Biochemist: The target is an archaeal CRM domain-containing protein, possibly just one domain of it, and the binder is an antibody Fv.

The target sequence: MIKRYGTDSALEPTLHIGKAGIEGVVEELKIQLKSRKLVKVRFLRTSFIEGDKKELMQKLADLSGSELVQTRGNTAVYSRKG

The starting design: VH: QVQLQESGPGLVKPSETLSLTCTVSGFTESEYADHWVRQAPGKGLEWLGVISYSGSTKYNTPFTSRLTISVDTSKNQFSLKLSSVTAADTAVYYCARWDDDDFEHWGQGTLVTVSS VL: EIVLTQSPDFQSVTPKEKVTITCRASQSIDDNLHWYQQKPDQSPKLLIKHADELESGIPSRFSGSGSGTDFTLTINSLEAEDAATYYCQQDDKFPLTFGQGTKLEIK

Folding the sequences together gives this model.
Amino acid sequence: MIKRYGTDSALEPTLHIGKAGIEGVVEELKIQLKSRKLVKVRFLRTSFIEGDKKELMQKLADLSGSELVQTRGNTAVYSRKG
Amino acid sequence: QVQLQESGPGLVKPSETLSLTCTVSGFTESEYADHWVRQAPGKGLEWLGVISYSGSTKYNTPFTSRLTISVDTSKNQFSLKLSSVTAADTAVYYCARWDDDDFEHWGQGTLVTVSS
Amino acid sequence: EIVLTQSPDFQSVTPKEKVTITCRASQSIDDNLHWYQQKPDQSPKLLIKHADELESGIPSRFSGSGSGTDFTLTINSLEAEDAATYYCQQDDKFPLTFGQGTKLEIK
């Protein structure tokens, strides 16, 4: 379940990347970034079986037109550009 | 209350295939990855490979020609086959499931001895 | 393949003392380093994930630190039940690898 986080100081994941890969969540990430400066995405361990972790995290930024600004374990934070 | 249990023959002859099954109970998540790890007597831990719930696999380099990991989702089981075994394959074999929240569930381990 | 080298291989420690175990990776693995405890005849038990995140149910005397290539597991006040072998493990890149282990004994 994708959850949206409001204005509190804790940033929690609202998107998860699993077997479907990053392609399945690009549009939802774009939508969330319209209303939030930052969105945290959690990459399930299964998403890395087929590809390099850093490449997948960066590819999601490229496809969504966002900027990868932080990584922590299996999570990545994206910001809207500009 | 998640439980993993390894099963299979504890004695395997050299050159034959080592075959183990891990049965998972009490697990309710839909996305996970299943691992096999072994430990030779008195030695450290050695990762063998992983299979996702969807069947995608990765194997440790020395085992790519001998190791097959597979799933049977209808029985909530995953398995290991290691062909052409030698005495060097004698070890305790652990199965483990990693769920989507980074929790790990481990079996108790089963000793497999490769001997004539 | 990423090699993890632990130090020391073995340490005999007095209860209540602080214990430090290190793990060095052969290349940067960011924070993708995890610590396990294994007692005799038991399966490994996850203690610390992602370098410094304490796993649920693990006593607060355990902590982890580091990023990149140099990582540390600390036991702030050693208890008798902490006698075990400790392993670091990385999942930055396949194949997944473990350090060679550090055995802690109680004096």

Where does the antibody sit?

Structural biologist: Mainly on the target's stretch from Arg42 to Glu55, much of it helical, along with the strand and loop around Arg72 and the loop carrying Lys19. All the structures and outcomes I describe are computed predictions, plausible but never measured. Antibody residues are marked VH or VL and numbered sequentially along each chain.

Biochemist: In the first round, does VH Trp98Arg lose or gain affinity relative to the start?

Structural biologist: It is predicted to lose affinity, so the start stands. The CDR-H3 tryptophan lies against target Arg45, while the variant cannot be placed reliably. Replacing a broad aromatic face with a positive charge beside an arginine probably causes repulsion.

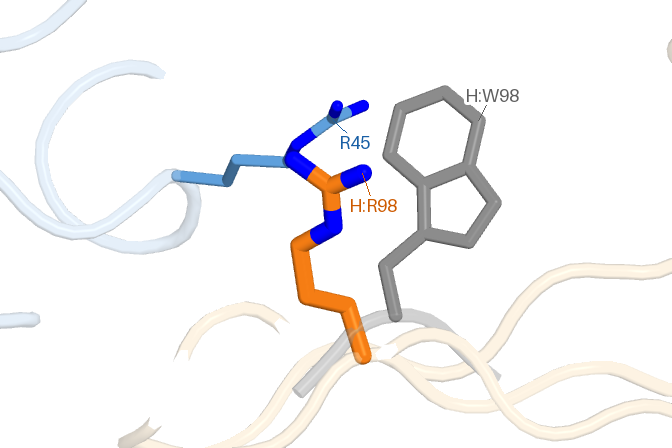
VH Trp98Arg beside target Arg45, with the old side chain gray, the new one orange and the target blue. Dashes in these pictures mark polar contacts in a single prediction; a bond that most other predictions lack is treated as absent in the text.

Biochemist: What is the expected outcome of VH Ser56Ala?

Structural biologist: Binding is expected to be about the same, so serine stays. In CDR-H2 it hydrogen-bonds to target Glu50, whereas alanine simply rests against that residue. The bond apparently contributes little.

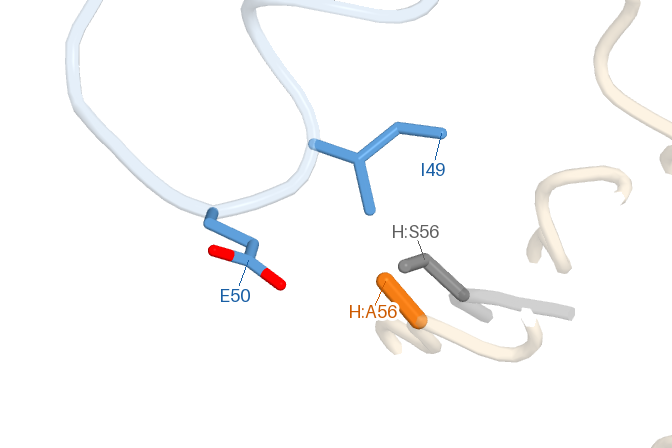
VH Ser56Ala with target Ile49 and Glu50.

Biochemist: If VL Asp31Arg goes in, what happens to binding?

Structural biologist: Predicted binding decreases, and the change is dropped. This CDR-L1 aspartate forms a salt bridge with target Arg72 and a hydrogen bond to the backbone of target Gly73. The variant's pose is uncertain, but reversing the charge likely turns attraction into repulsion.

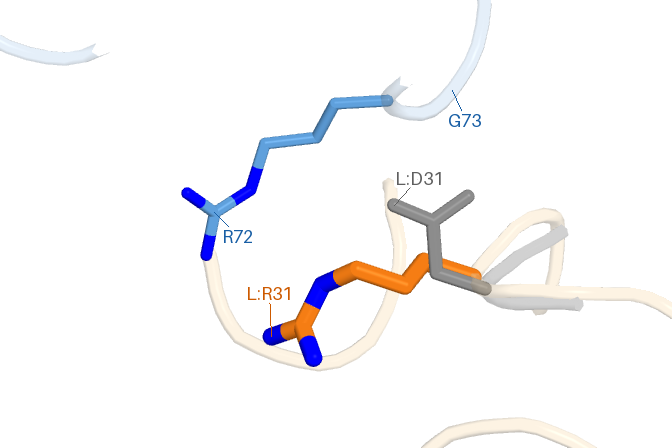
VL Asp31Arg with target Arg72 and Gly73.

Biochemist: Does VL Asp30Trp together with VL Lys93Trp lose or gain affinity?

Structural biologist: The pair loses predicted affinity, so neither is kept. The CDR-L1 aspartate pairs with target Lys54, and the CDR-L3 lysine with target Asp52. Bulky, neutral tryptophans can form neither salt bridge. No dependable pose emerges, and I can't divide the blame between them.

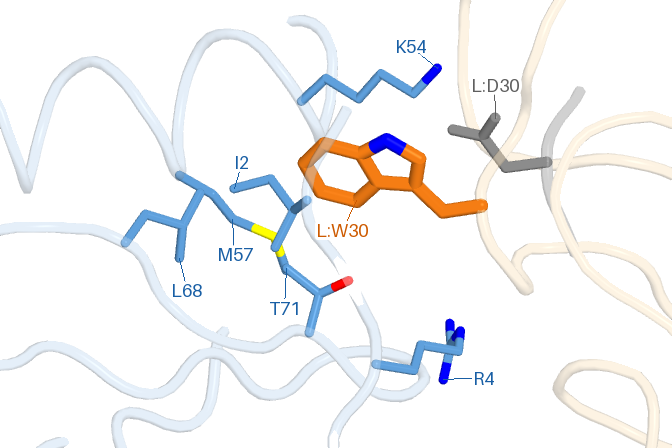
VL Asp30Trp with nearby target residues, including Arg4, Lys54 and Met57.

Biochemist: What should we expect from VH Tyr53Gln?

Structural biologist: Improved binding is predicted, making this the best design so far. The CDR-H2 tyrosine leans on target Lys19 and Thr46. Glutamine only grazes that lysine, but VH Glu31 gains a hydrogen bond to the threonine. Removing the ring may give the glutamate room to settle.

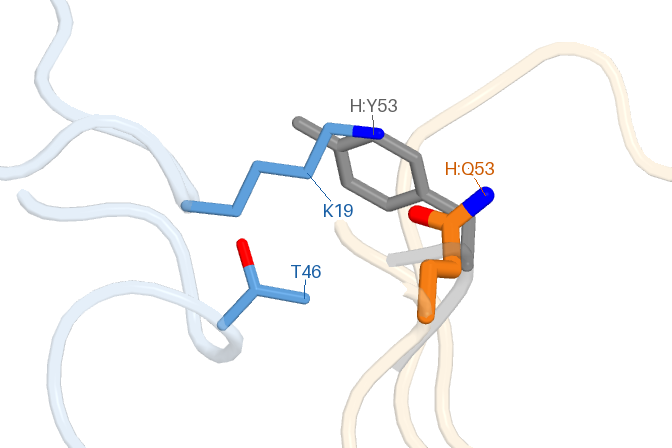
VH Tyr53Gln with target Lys19 and Thr46.

Biochemist: Suppose VH Asp102Phe and VH Glu104Asp are added. What happens?

Structural biologist: Modelled binding falls sharply, and both are discarded. The original CDR-H3 acids form salt bridges with target Arg42 and Arg45, respectively. One change removes a charge and the other shortens its reach, which could undo both pairings. The variant has no trustworthy pose to confirm that, and neither change is tested alone.

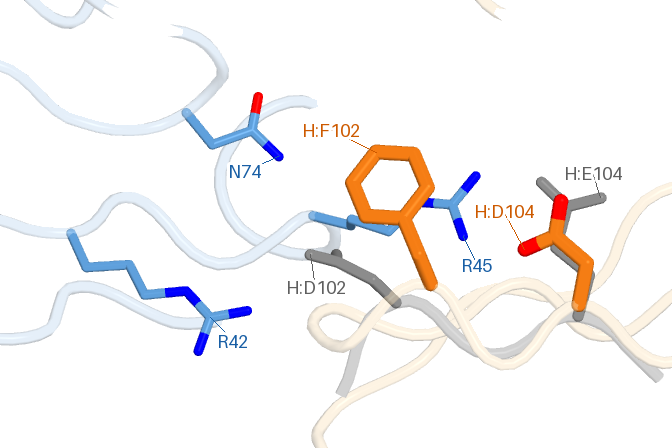
VH Asp102Phe and Glu104Asp laid onto the earlier design's pose, with target Arg42, Arg45 and Asn74.

Biochemist: Is VH Asp99Glu a gain or a loss in affinity?

Structural biologist: Neither, by prediction, so aspartate remains. Both acids sit at the edge of contact with target Arg45, and the extra length in CDR-H3 seems to add little. VH Glu31 picks up a contact with target Gly18, without evident benefit.

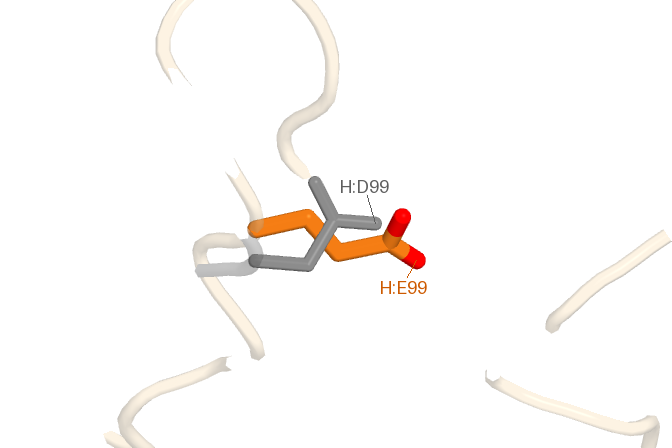
VH Asp99Glu, with no target residue close enough to be drawn.

Biochemist: What is the expected outcome of VH Ala33Val?

Structural biologist: Binding is expected to improve, and valine joins the best design so far. The CDR-H1 alanine scarcely reaches target Thr46 and Ile49, while valine fits against target Arg45 and Thr46. Its branched side chain probably fills a small gap, outweighing a lost hydrogen bond from the VH Asp100 backbone to target Arg42.

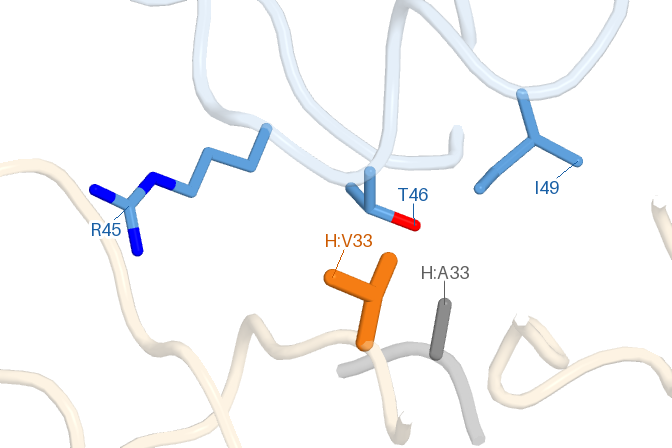
VH Ala33Val with target Arg45, Thr46 and Ile49.

Biochemist: What happens to binding with VL Phe94Tyr?

Structural biologist: Predicted binding stays put, so this round leaves phenylalanine in place. Its ring, in CDR-L3, contacts target Phe48 and Ile49. Tyrosine keeps the isoleucine contact and hydrogen-bonds to the backbone of target Phe48, apparently an even trade.

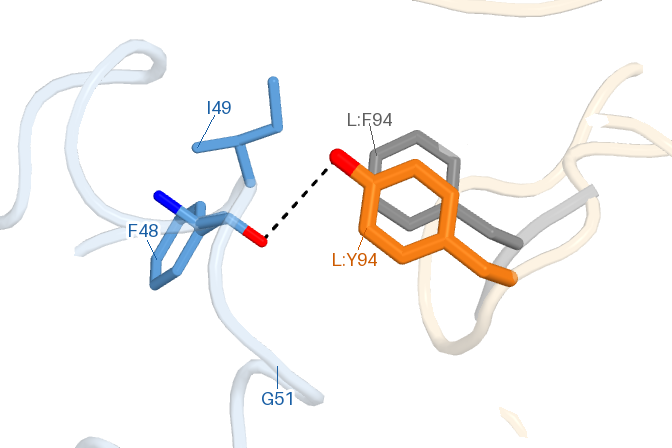
VL Phe94Tyr with target Phe48, Ile49 and Gly51.

Biochemist: Does VL Asp30Pro lose or gain affinity against the best design so far?

Structural biologist: It loses a great deal of predicted affinity and is set aside. Aspartate lies against target Lys54 and forms a salt bridge with it. Proline removes the charge and may also distort CDR-L1, though the variant's placement is too uncertain to show that.

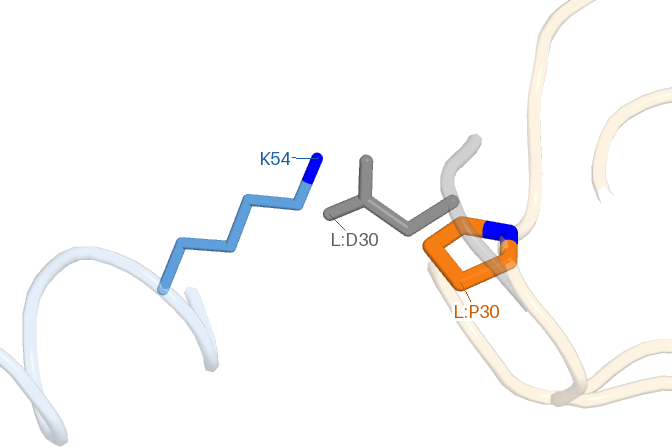
VL Asp30Pro with target Lys54.

Biochemist: What is expected of VH Gln53Asn?

Structural biologist: Essentially unchanged binding is predicted, so glutamine stays. Both amides just brush target Lys19 and Thr46, consistent with the earlier gain coming from removing the ring. Elsewhere, target Arg45 switches its salt bridge from VH Glu104 to VH Asp102.

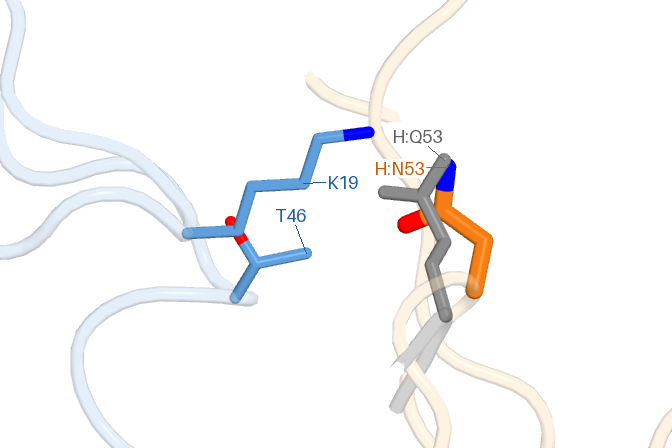
VH Gln53Asn with target Lys19 and Thr46.

Biochemist: If VH Lys58Arg is introduced, how does binding respond?

Structural biologist: Computed binding increases, and arginine is carried forward. The CDR-H2 lysine by now only rests on target Ile49, whereas arginine hydrogen-bonds to the backbones of target Ile49 and Glu50. The charge is the same, so the advantage probably comes from its wider spread of hydrogen-bond donors. The VH Ser30 backbone also gains a bond to target Lys19.

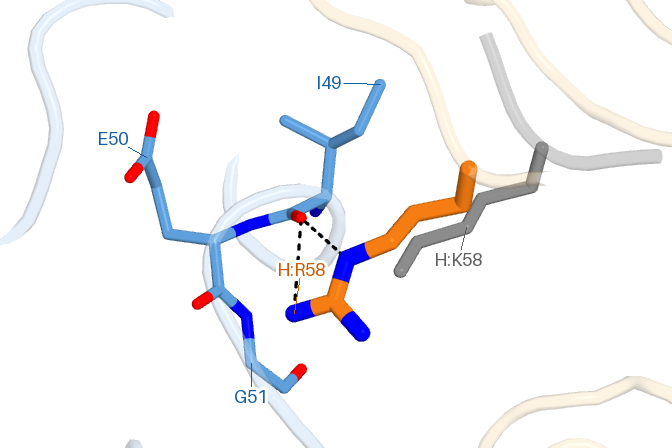
VH Lys58Arg with target Ile49, Glu50 and Gly51.

Biochemist: Do VL His50Ser and VL Lys93Tyr together lose or gain affinity?

Structural biologist: They bring a large predicted loss, and neither is retained. In CDR-L2, serine preserves the bond from its own backbone to target Arg72 but loses histidine's contact with target Gly73. Tyrosine still touches target Asp52 but cannot replace lysine's salt bridge. Either loss could matter, and a new contact between VL Asp92 and target Lys54 doesn't compensate.

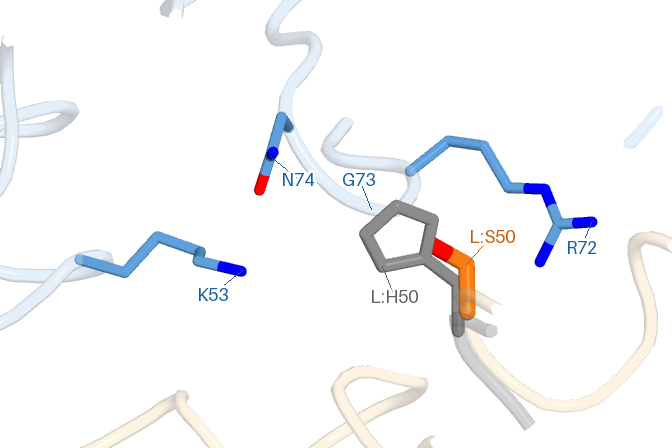
VL His50Ser with target Lys53, Arg72, Gly73 and Asn74.

Biochemist: What is the expected outcome of VH Glu31Leu?

Structural biologist: Diminished binding is expected, so glutamate stays. From CDR-H1 it touches target Gly18 and Lys19, hydrogen-bonding to that lysine's backbone and to target Thr46. Leucine keeps only a contact with the lysine, and VH Ser30 loses its bond too. A nonpolar side chain seems poorly suited to this polar patch.

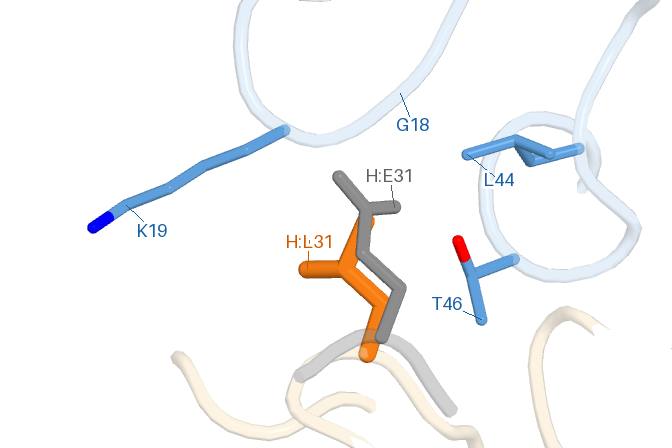
VH Glu31Leu with target Gly18, Lys19, Leu44 and Thr46.

Biochemist: What happens with VH Trp98Thr?

Structural biologist: Predicted binding decreases, and tryptophan is retained. Threonine still contacts target Arg45, but that arginine loses its salt bridge with VH Glu104 and pairs with VL Asp91. VH Val33 gains contacts with target Arg45 and Ile49, while VH Ser30 loses its bond to target Lys19. With both replacements faring worse, I infer that the broad ring supports the target arginine best.

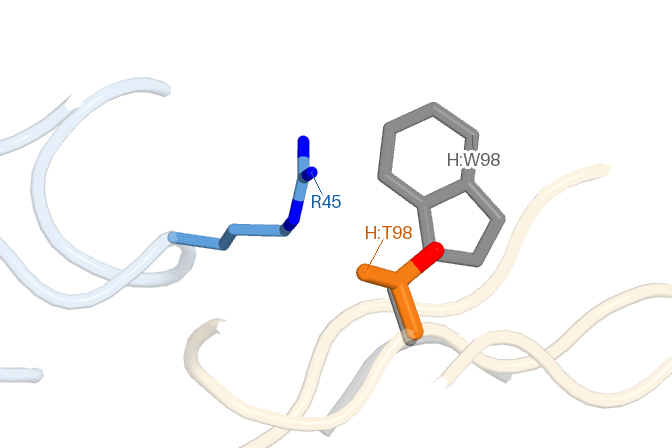
VH Trp98Thr with target Arg45.

Biochemist: Does VH Glu31Tyr lose or gain affinity?

Structural biologist: It is modelled to lose affinity and isn't kept. Like leucine, tyrosine touches target Lys19 without making glutamate's hydrogen bonds, and the VH Ser30 bond disappears again. A hydroxyl on a rigid ring apparently cannot stand in for a flexible carboxylate.

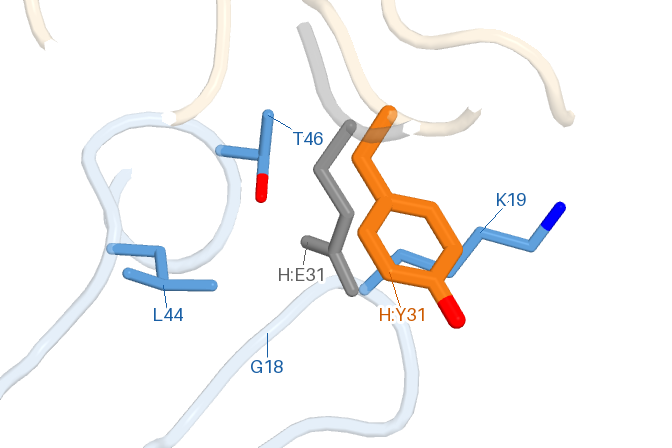
VH Glu31Tyr with target Gly18, Lys19, Leu44 and Thr46.

Biochemist: What should we expect from VH Ser56Thr?

Structural biologist: Much the same predicted binding, so serine remains. It now lies against target Ile49, and threonine does likewise. Together with the alanine result, this suggests that several small side chains fit.

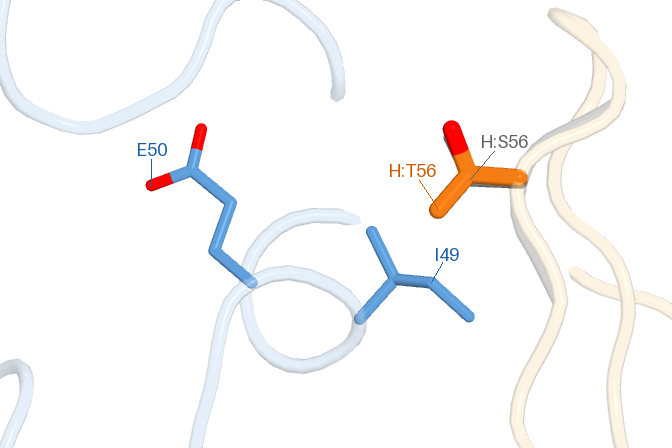
VH Ser56Thr with target Ile49 and Glu50.

Biochemist: If VL Ser28Glu and VL Phe94Tyr go in together, what happens?

Structural biologist: Predicted binding increases, and both are kept. The CDR-L1 serine hardly reaches target Lys54, while glutamate contacts target Met1 and bonds to that lysine through its own backbone. Tyrosine keeps phenylalanine's contact with target Gly51 and its backbone bond to target Asp52. It exchanges packing against target Phe48 and Ile49 for a hydrogen bond to the former's backbone, and VH Val50 also loses touch with target Ile49. Tyrosine alone makes no clear difference in the earlier round, which points to glutamate or the combination, although the surrounding design has since changed.

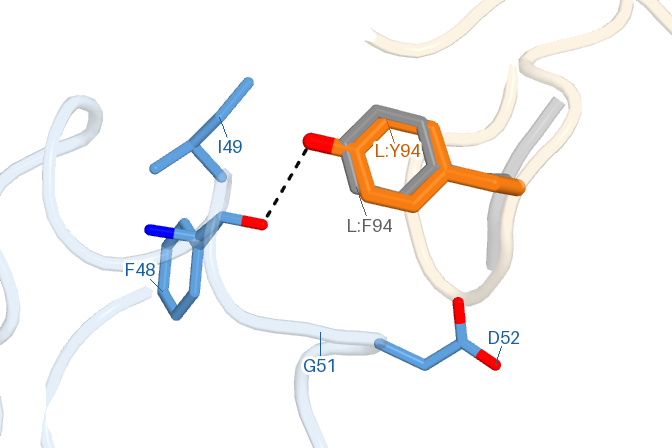
VL Phe94Tyr with target Phe48, Ile49, Gly51 and Asp52.

Biochemist: Which design is best overall?

Structural biologist: The one combining VH Ala33Val, Tyr53Gln and Lys58Arg with VL Ser28Glu and Phe94Tyr. It is predicted to bind far better than the start, and its interface is modelled with confidence.

Its sequence: VH: QVQLQESGPGLVKPSETLSLTCTVSGFTESEYVDHWVRQAPGKGLEWLGVISQSGSTRYNTPFTSRLTISVDTSKNQFSLKLSSVTAADTAVYYCARWDDDDFEHWGQGTLVTVSS VL: EIVLTQSPDFQSVTPKEKVTITCRASQEIDDNLHWYQQKPDQSPKLLIKHADELESGIPSRFSGSGSGTDFTLTINSLEAEDAATYYCQQDDKYPLTFGQGTKLEIK

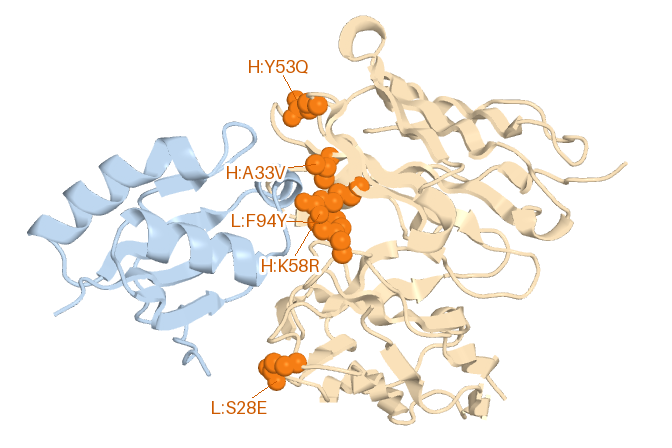
The whole final complex, with the target pale blue, the binder pale orange and side chains that differ from the start as orange spheres.

Biochemist: So what does this target want from a binder?

Structural biologist: The predictions favor acids facing its basic residues: VH Asp102 and Glu104 at target Arg45, VL Asp30 at target Lys54, and VL Asp31 near target Arg72 and Gly73. VL Asp52, Glu53, Asp91 and Asp92 add salt bridges, though no round tests them. The target's acidic patch at Asp52 and Glu55 is met by VL Lys93, whose importance is probed only in paired changes.

For shape, they favor a large aromatic at VH 98 against target Arg45, a small branched side chain at VH 33 against target Thr46, and an amide over tyrosine at VH 53. For hydrogen bonds to the target's backbone, they favor glutamate at VH 31 and arginine at VH 58. VL Glu28 and Tyr94 are favored as a pair, while VH 56 accepts serine, alanine or threonine.

They argue against putting arginine opposite the target's arginines, leucine or tyrosine at VH 31, threonine at VH 98, or proline at VL 30. The largest predicted losses come from that proline and from changing VH Asp102 with Glu104, or VL His50 with Lys93, and each of those variants removes a charge used in a salt bridge.